The target was an HPt domain-containing protein from Desulfomicrobium, possibly a single domain of it.

Target sequence: MILRDGISPKKEYDVENSLERRVLDHLCRVYGLGLEEVRELYAIGRDTVGGTLGSLEEAQAREDWAGMADAAHMLKGTLFNMGLQELGEAARNLEMAAKEARTAEARRLHAELGLQLKEFRVPAAGA

Starting minibinder: PTEAQEALRDFAEAYIYAIEYNGYPNPNPAEIEKKLEILLKAAEKLGDEEIAEEIREALEEVRA

Here is the predicted structure of the unmutated complex.
């Protein structure tokens, strides 16, 4: 009888695969580009999401709700381009809450988006 | 414009804005040029000449 407990594949590769794969499949379908070019589009999307999340944090810290709406608008377009429909809709809701001065809702939606997009955040210096 | 064209325009403009104002992403000119070339290909695939021209202008500035 052979015990299988001695082999333990790294789970981190399994988790990372689902979101990236969904985005890559979507980009291939929409643009009809090769996988290497689509991987570059994905990299641009990741960088833009990360930068825009930083902009949201800065705007919220300053209570700059117009700036938050602008950052949420950019995040919305980026997420829809990546095929992340539910997240794009959440960014749209954040944009609207900020525009309509629904500040408690805007803070809550920002926090929820930040958790869902945690893997896209640019680490702080020395993270 | 289609939903895909609108999404690409917002996406490309967000990236171009970031590189113009020294925010995110990395200011490496070679990496920026490569990414702008890919965005241009995407714009051409969607037939969006308006955003393609904007991307070409950004490429000229990076290459200058």
């Amino acid at each position: 009888m052979i015990l299988r407990d001695g082999i333990s594949p790294k789970k981190e590769y399994d988790v990372e695969n689902s979101l990236e794969r969904r985005v890559l499949d979507h980009l291939c379908r929409v643009y009809g580009l090769g996988l290497e070019e689509v991987r570059e589009l994905y990299a641009i999307g990741r960088d833009t999401v990360g930068g825009t999340l930083g902009s949201l944090e800065e705007a919220q810290a300053r209570e700059d709700w117009a700036g938050m709406a602008d950052a949420a608008h950019m995040l919305k377009g980026t997420l829809f381009n990546m095929g992340l429909q539910e997240l794009g809709e959440a960014a749209r809701n954040l944009e609207m809450a900020a525009k309509e001065a629904r500040t408690a809702e805007a803070r809550r939606l920002h926090a929820e988006l930040g958790l869902q997009l945690k893997e896209f955040r640019v680490p702080a210096a020395g993270a | 414009p289609t939903e895909a064209q609108e999404a690409l325009r917002d996406f490309a403009e967000a990236y171009i804005y970031a590189i113009e104002y020294n925010g995110y992403p990395n200011p490496n000119p070679a990496e920026i040029e490569k990414k702008l070339e890919i965005l241009l290909k995407a714009a051409e695939k969607l037939g969006d000449e308006e955003i393609a021209e904007e991307i070409r202008e950004a490429l000229e500035e990076v290459r200058a």

All structures and binding effects were predicted from modelled interfaces, not measured.

Predicted effect on affinity of F to M at position 11, K to M at 35 and L to R at 39: strongly detrimental. All three original side chains had touched target I44, and binder K35 had also formed a salt bridge with target D47. The mutant could not be placed reliably, and no single substitution could be blamed.

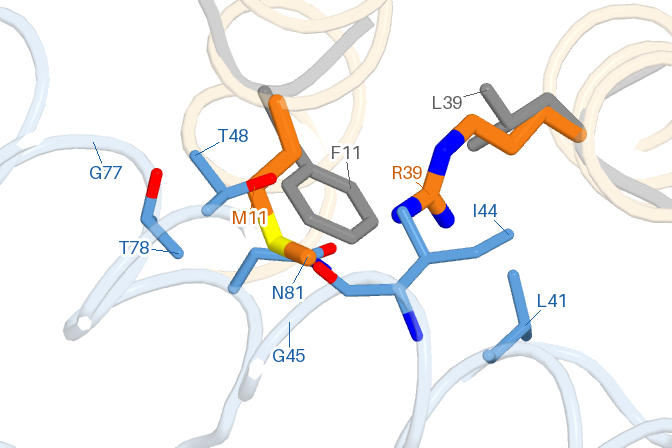
F to M at 11 and L to R at 39, overlaid on the parent pose near target I44 and N81, with old side chains gray, new ones orange and target residues blue. The close-ups each come from a single predicted structure, whose polar contacts are dashed; the text counts only contacts that most of the models share.

Versus the parent sequence, still the starting design, F to L at position 11 was predicted to bind about equally well. In the binder's first helix, F11 had lain against target I44, G45, T78 and N81, whereas leucine reached I44 and T48. The aromatic ring appeared dispensable, but the parent was retained.

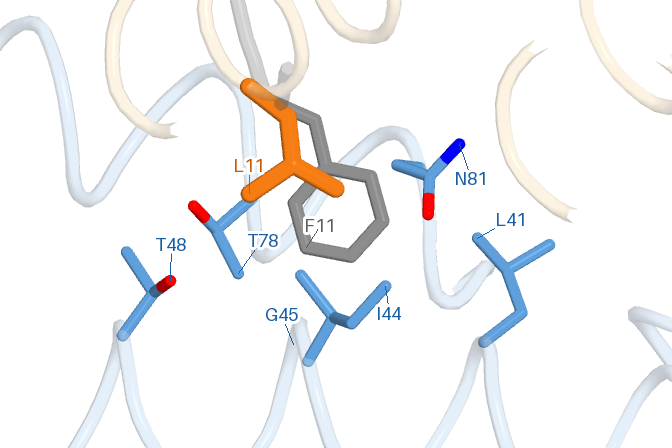
F to L at 11, near target I44, T48 and N81.

In the screen, Y to F at position 24, K to R at 34 and L to A at 39 were together predicted to weaken binding greatly. Binder loop residue Y24 had touched target G51 and V122, and K34 had paired with target E40. No dependable pose emerged. Shortening L39 may have uncovered target I44, though this was not tested alone.

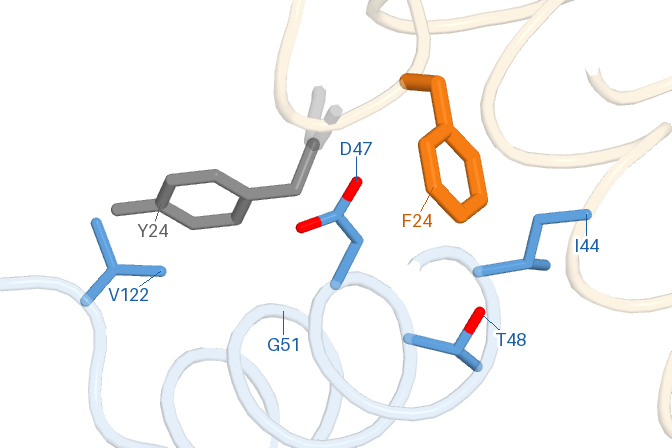
Y to F at 24, overlaid on the parent pose near target G51 and V122.

With A to G at position 7, F to H at 11 and Y to D at 15, the modelled interaction was weakened. These first-helix residues had covered target F80, N81 and I44. The mutant's placement was uncertain; glycine may have loosened the helix, and aspartate seemed a poor partner for nonpolar I44.

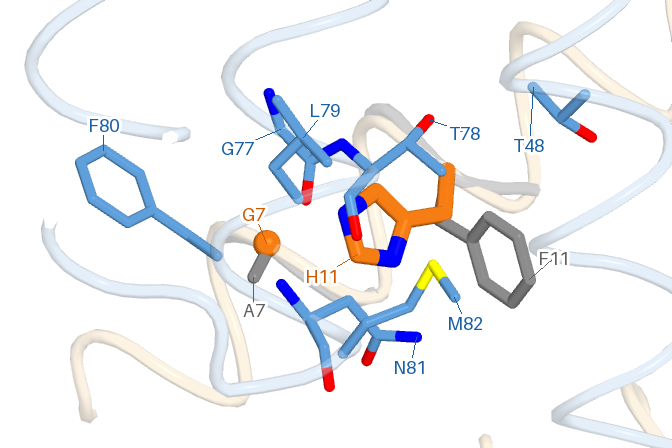
F to H at 11 and A to G at 7, overlaid on the parent pose near target T78, F80 and N81.

Predicted effect of A to L at position 14: beneficial. Alanine had touched only target M74, while leucine also reached G77, probably filling space left by that glycine's lack of a side chain. The binder shifted, bringing its A4 and A7 against target Y31, with a hydrogen bond from the A7 backbone. Although binder K34 lost its salt bridge to target E40, this mutant became the parent sequence.

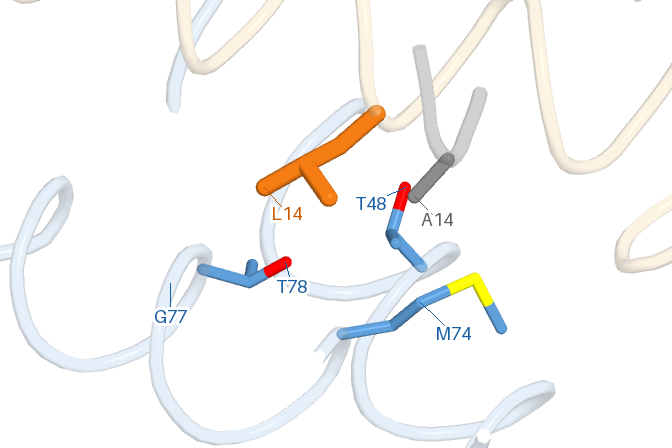
A to L at 14, near target M74 and G77.

Against the new parent, K to F at position 35 was predicted to bind far worse. From the second helix, lysine had rested on target I44 and paired with D47. No convincing complex was obtained with phenylalanine, suggesting that the target's carboxylate needed a polar partner.

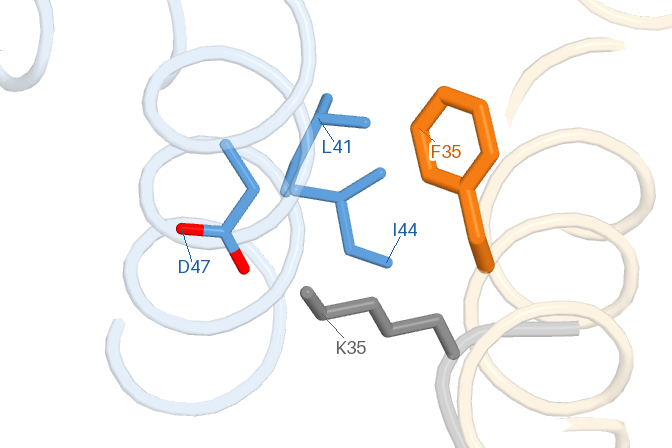
K to F at 35, near target I44 and D47.

The calculations indicated that I to E at position 38 would weaken binding severely. Isoleucine had sat against target E40 and I44. The mutant had no trustworthy pose, plausibly because glutamate replaced nonpolar packing with a negative charge beside E40.

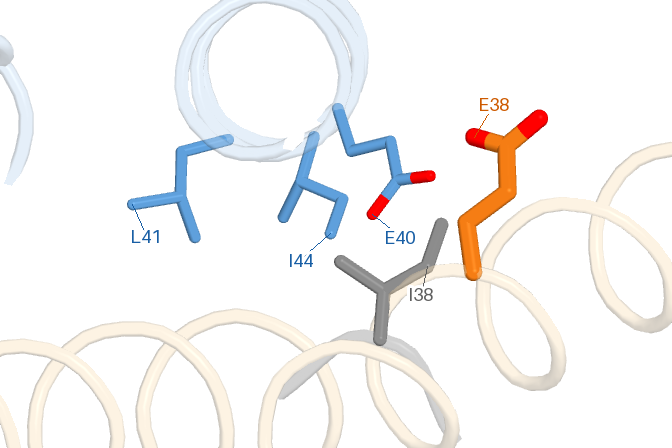
I to E at 38, near target E40, L41 and I44.

In the mutant with L to F at position 46, the modelled interaction was greatly weakened. Leucine had only grazed target Y31 and L33; phenylalanine settled against Y31, and binder A4 gained contact with target V30. These contacts did not explain the loss.

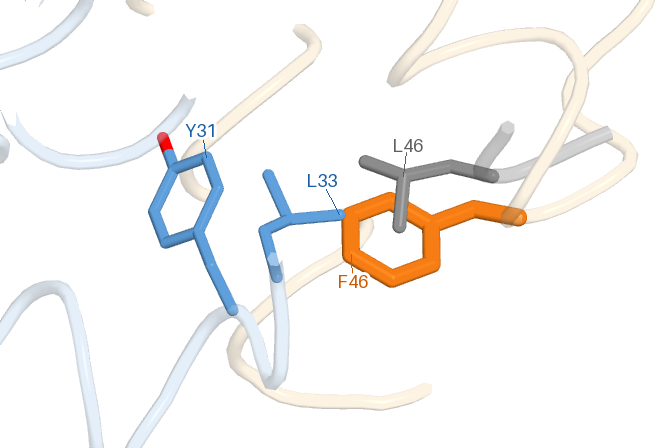
L to F at 46, near target Y31 and L33.

Expected effect on affinity of A to N at position 18, P to S at 25 and I to T at 38: strongly detrimental. Binder positions 18 and 25 had little contact before or after, but T38 kept only target E40 and lost I44. The pose moved, separating binder L14 from target G77 and binder Y24 from target G51. This again suggested, without isolating it, a need for nonpolar bulk at 38.

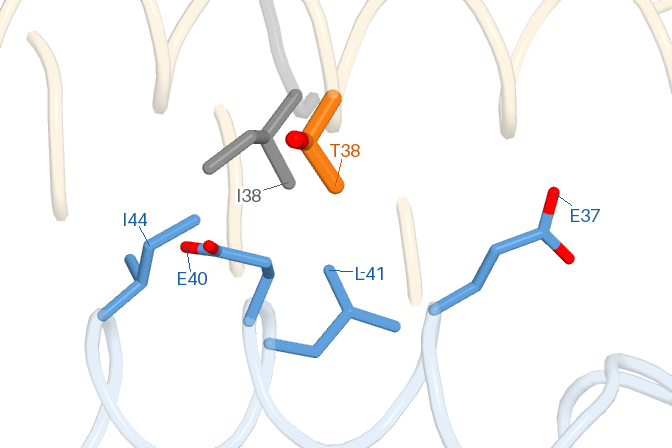
I to T at 38, near target E40 and I44.

Versus the parent sequence, F to S at position 11, Y to N at 15 and K to F at 35 were predicted to bind far worse. Each replaced a residue touching target I44, and the binding mode was unresolved. Since F35 had already been damaging alone, little could be inferred about the other substitutions.

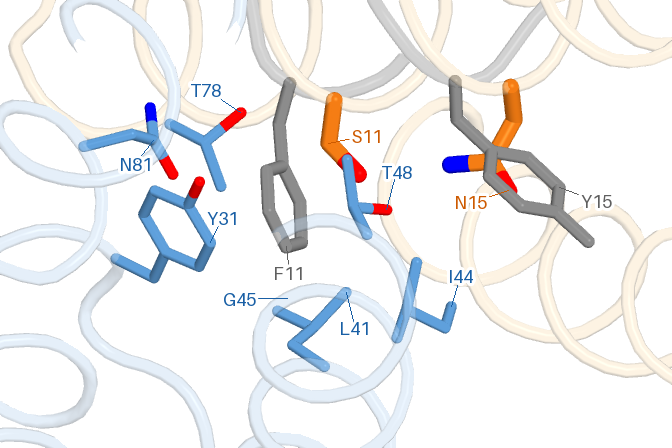
F to S at 11 and Y to N at 15, overlaid on the parent pose near target L41, I44 and G45.

In the screen, E to K at position 6, Y to R at 21 and K to H at 35 were predicted to strengthen binding greatly. Binder position 6 stayed off the interface, while R21 formed a salt bridge with target D70 where tyrosine had made no lasting contact. H35 still packed against target I44 and D47, exchanging lysine's salt bridge for a hydrogen bond to D47, which phenylalanine could not offer. Binder Y24 also gained a hydrogen bond to target T48, and binder K41 paired with target E40. All three substitutions were carried forward.

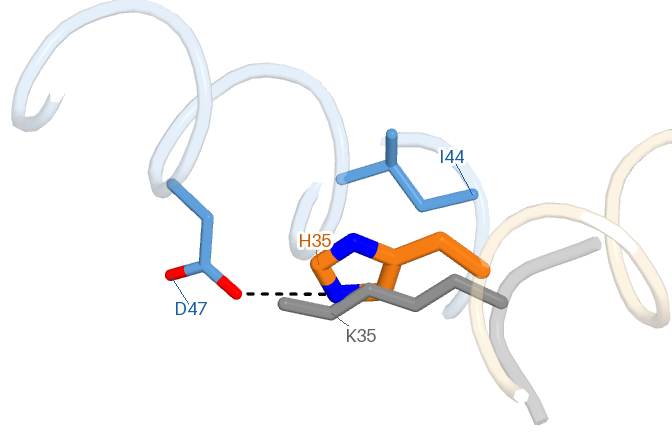
K to H at 35, near target I44 and D47.

With R to Q at position 21, the modelled interaction was essentially preserved. The salt bridge to target D70 disappeared and glutamine found no stable partner, so that bridge probably explained little of the preceding gain. The parent kept R21.

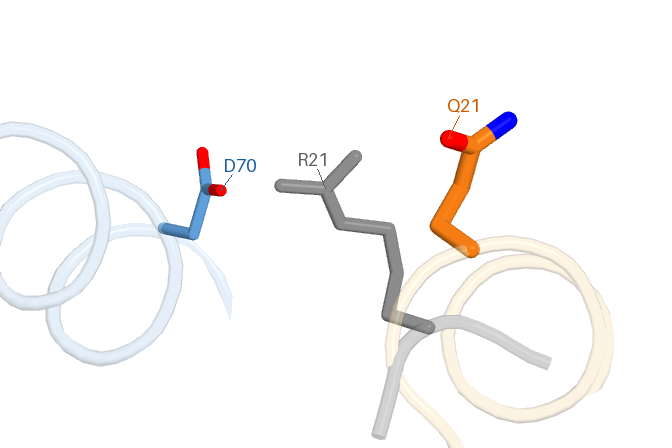
R to Q at 21, near target D70.

Predicted effect of A to M at position 4, F to L at 11 and K to R at 45: strongly detrimental. Binder A4 had touched target Y31, and K45 had lain on target L33 while pairing with E37. The mutant could not be positioned with confidence. L11 had been tolerated in an earlier background, casting tentative suspicion on the other substitutions.

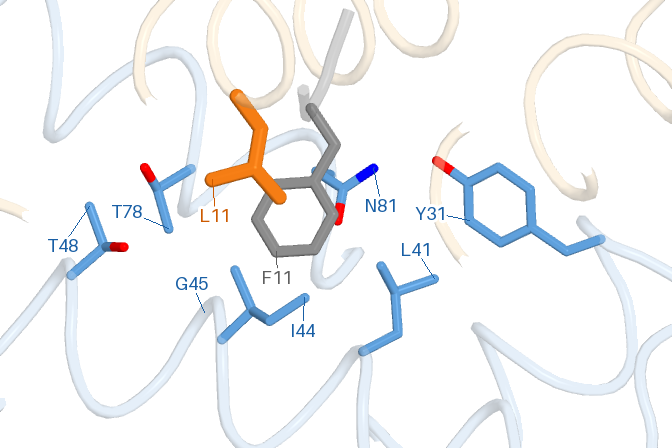
F to L at 11, near target L41, I44 and N81.

Relative to the parent, A to V at position 7, L to N at 14 and Y to M at 17 were expected to bind far worse. Binder V7 touched target V30 and N81 but lost alanine's backbone hydrogen bonds to Y31 and N81. N14 merely brushed the target's M74 and G77, which leucine had covered, while binder M17 kept tyrosine's contact with M74. Either of the first two substitutions could have been costly.

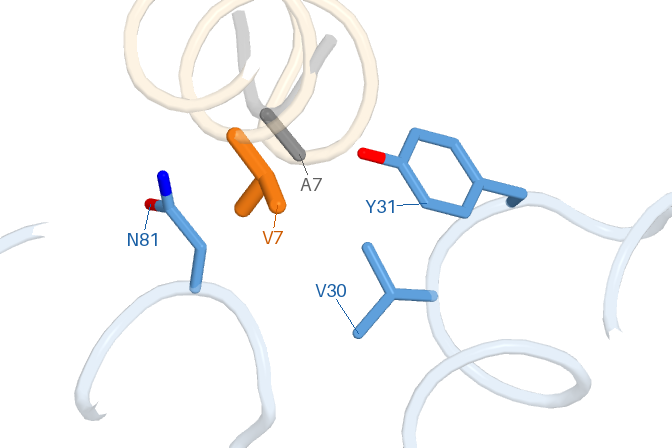
A to V at 7, near target V30, Y31 and N81.

In the calculations, F to Q at position 11, A to S at 18 and E to K at 44 were predicted to strengthen binding. Q11 traded nonpolar packing for hydrogen bonds to target Y31 and the backbone of target L41, suggesting that a well-placed amide suited this site. Binder S18 still touched target M74, and binder position 44 remained out of contact. Binder Y24 moved from target T48 to S55, E58 and A59, and binder E31 no longer sat near the like-charged target D47. The substitutions, inseparable in their effects, entered the parent sequence together.

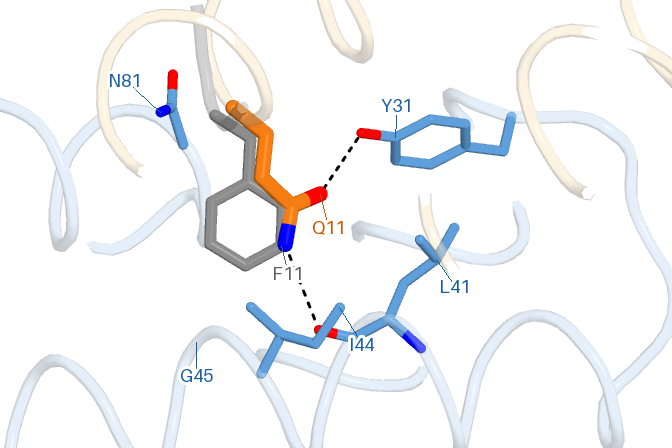
F to Q at 11, near target Y31 and L41.

In the mutant with R to L at position 21, the modelled interaction was weakened. Arginine had by now only skimmed target D70, and leucine did little more at M74. However, binder Y17 lost a hydrogen bond to target D70, binder Y24 left target E58 and R62, and binder E31 again approached target D47. As glutamine had been tolerated, the cost seemed to come from disturbing neighbors rather than losing charge.

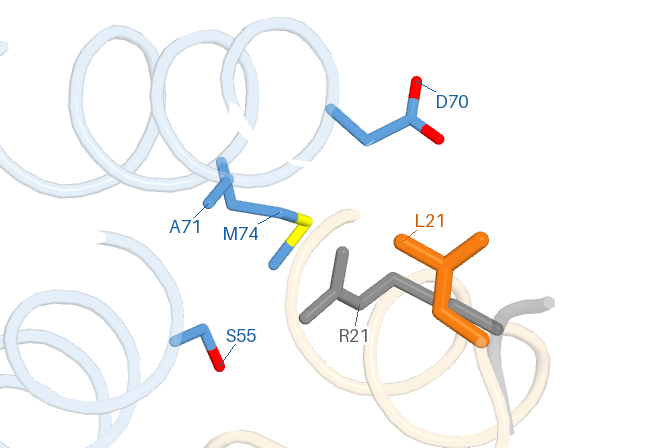
R to L at 21, near target D70 and M74.

The best design, predicted with a confident interface and to bind far better than the start, carried K6, Q11, L14, S18, R21, H35 and K44.

Final sequence: PTEAQKALRDQAELYIYSIERNGYPNPNPAEIEKHLEILLKAAKKLGDEEIAEEIREALEEVRA

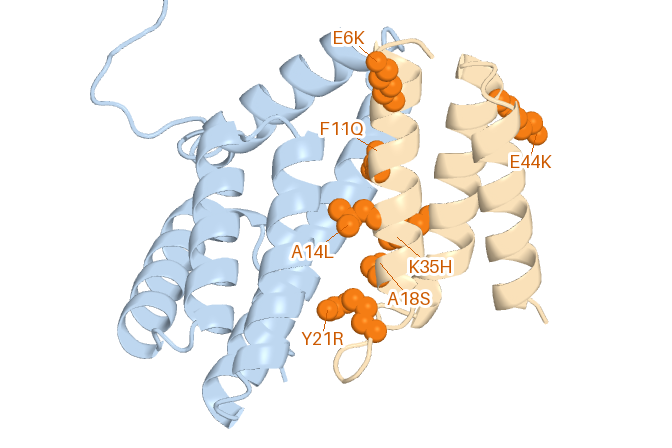
The final complex, with the target pale blue, the binder pale orange and substituted side chains as orange spheres.

Overall, the predictions favored nonpolar cover for target I44, supplied by binder Y15, I38 and L39, and leucine at binder position 14 over target G77. Position 35 suited a side chain able both to pack on I44 and to bond with target D47. Target Y31 was held by binder A4, A7, L8 and L46, along with the hydrogen-bonding Q11, although nonpolar residues also served at 11. Around this core, binder Y17 bonded to target D70, the loop's Y24 bonded to target D64, and binder K41 and K45 paired with target E40 and E37.

The clearest things to avoid, by prediction, were phenylalanine at binder positions 35 and 46, glutamate at 38 and leucine at 21. Replacements of binder A4, A7, Y15 and L39 fared poorly too, but only in combinations, so that warning was less certain.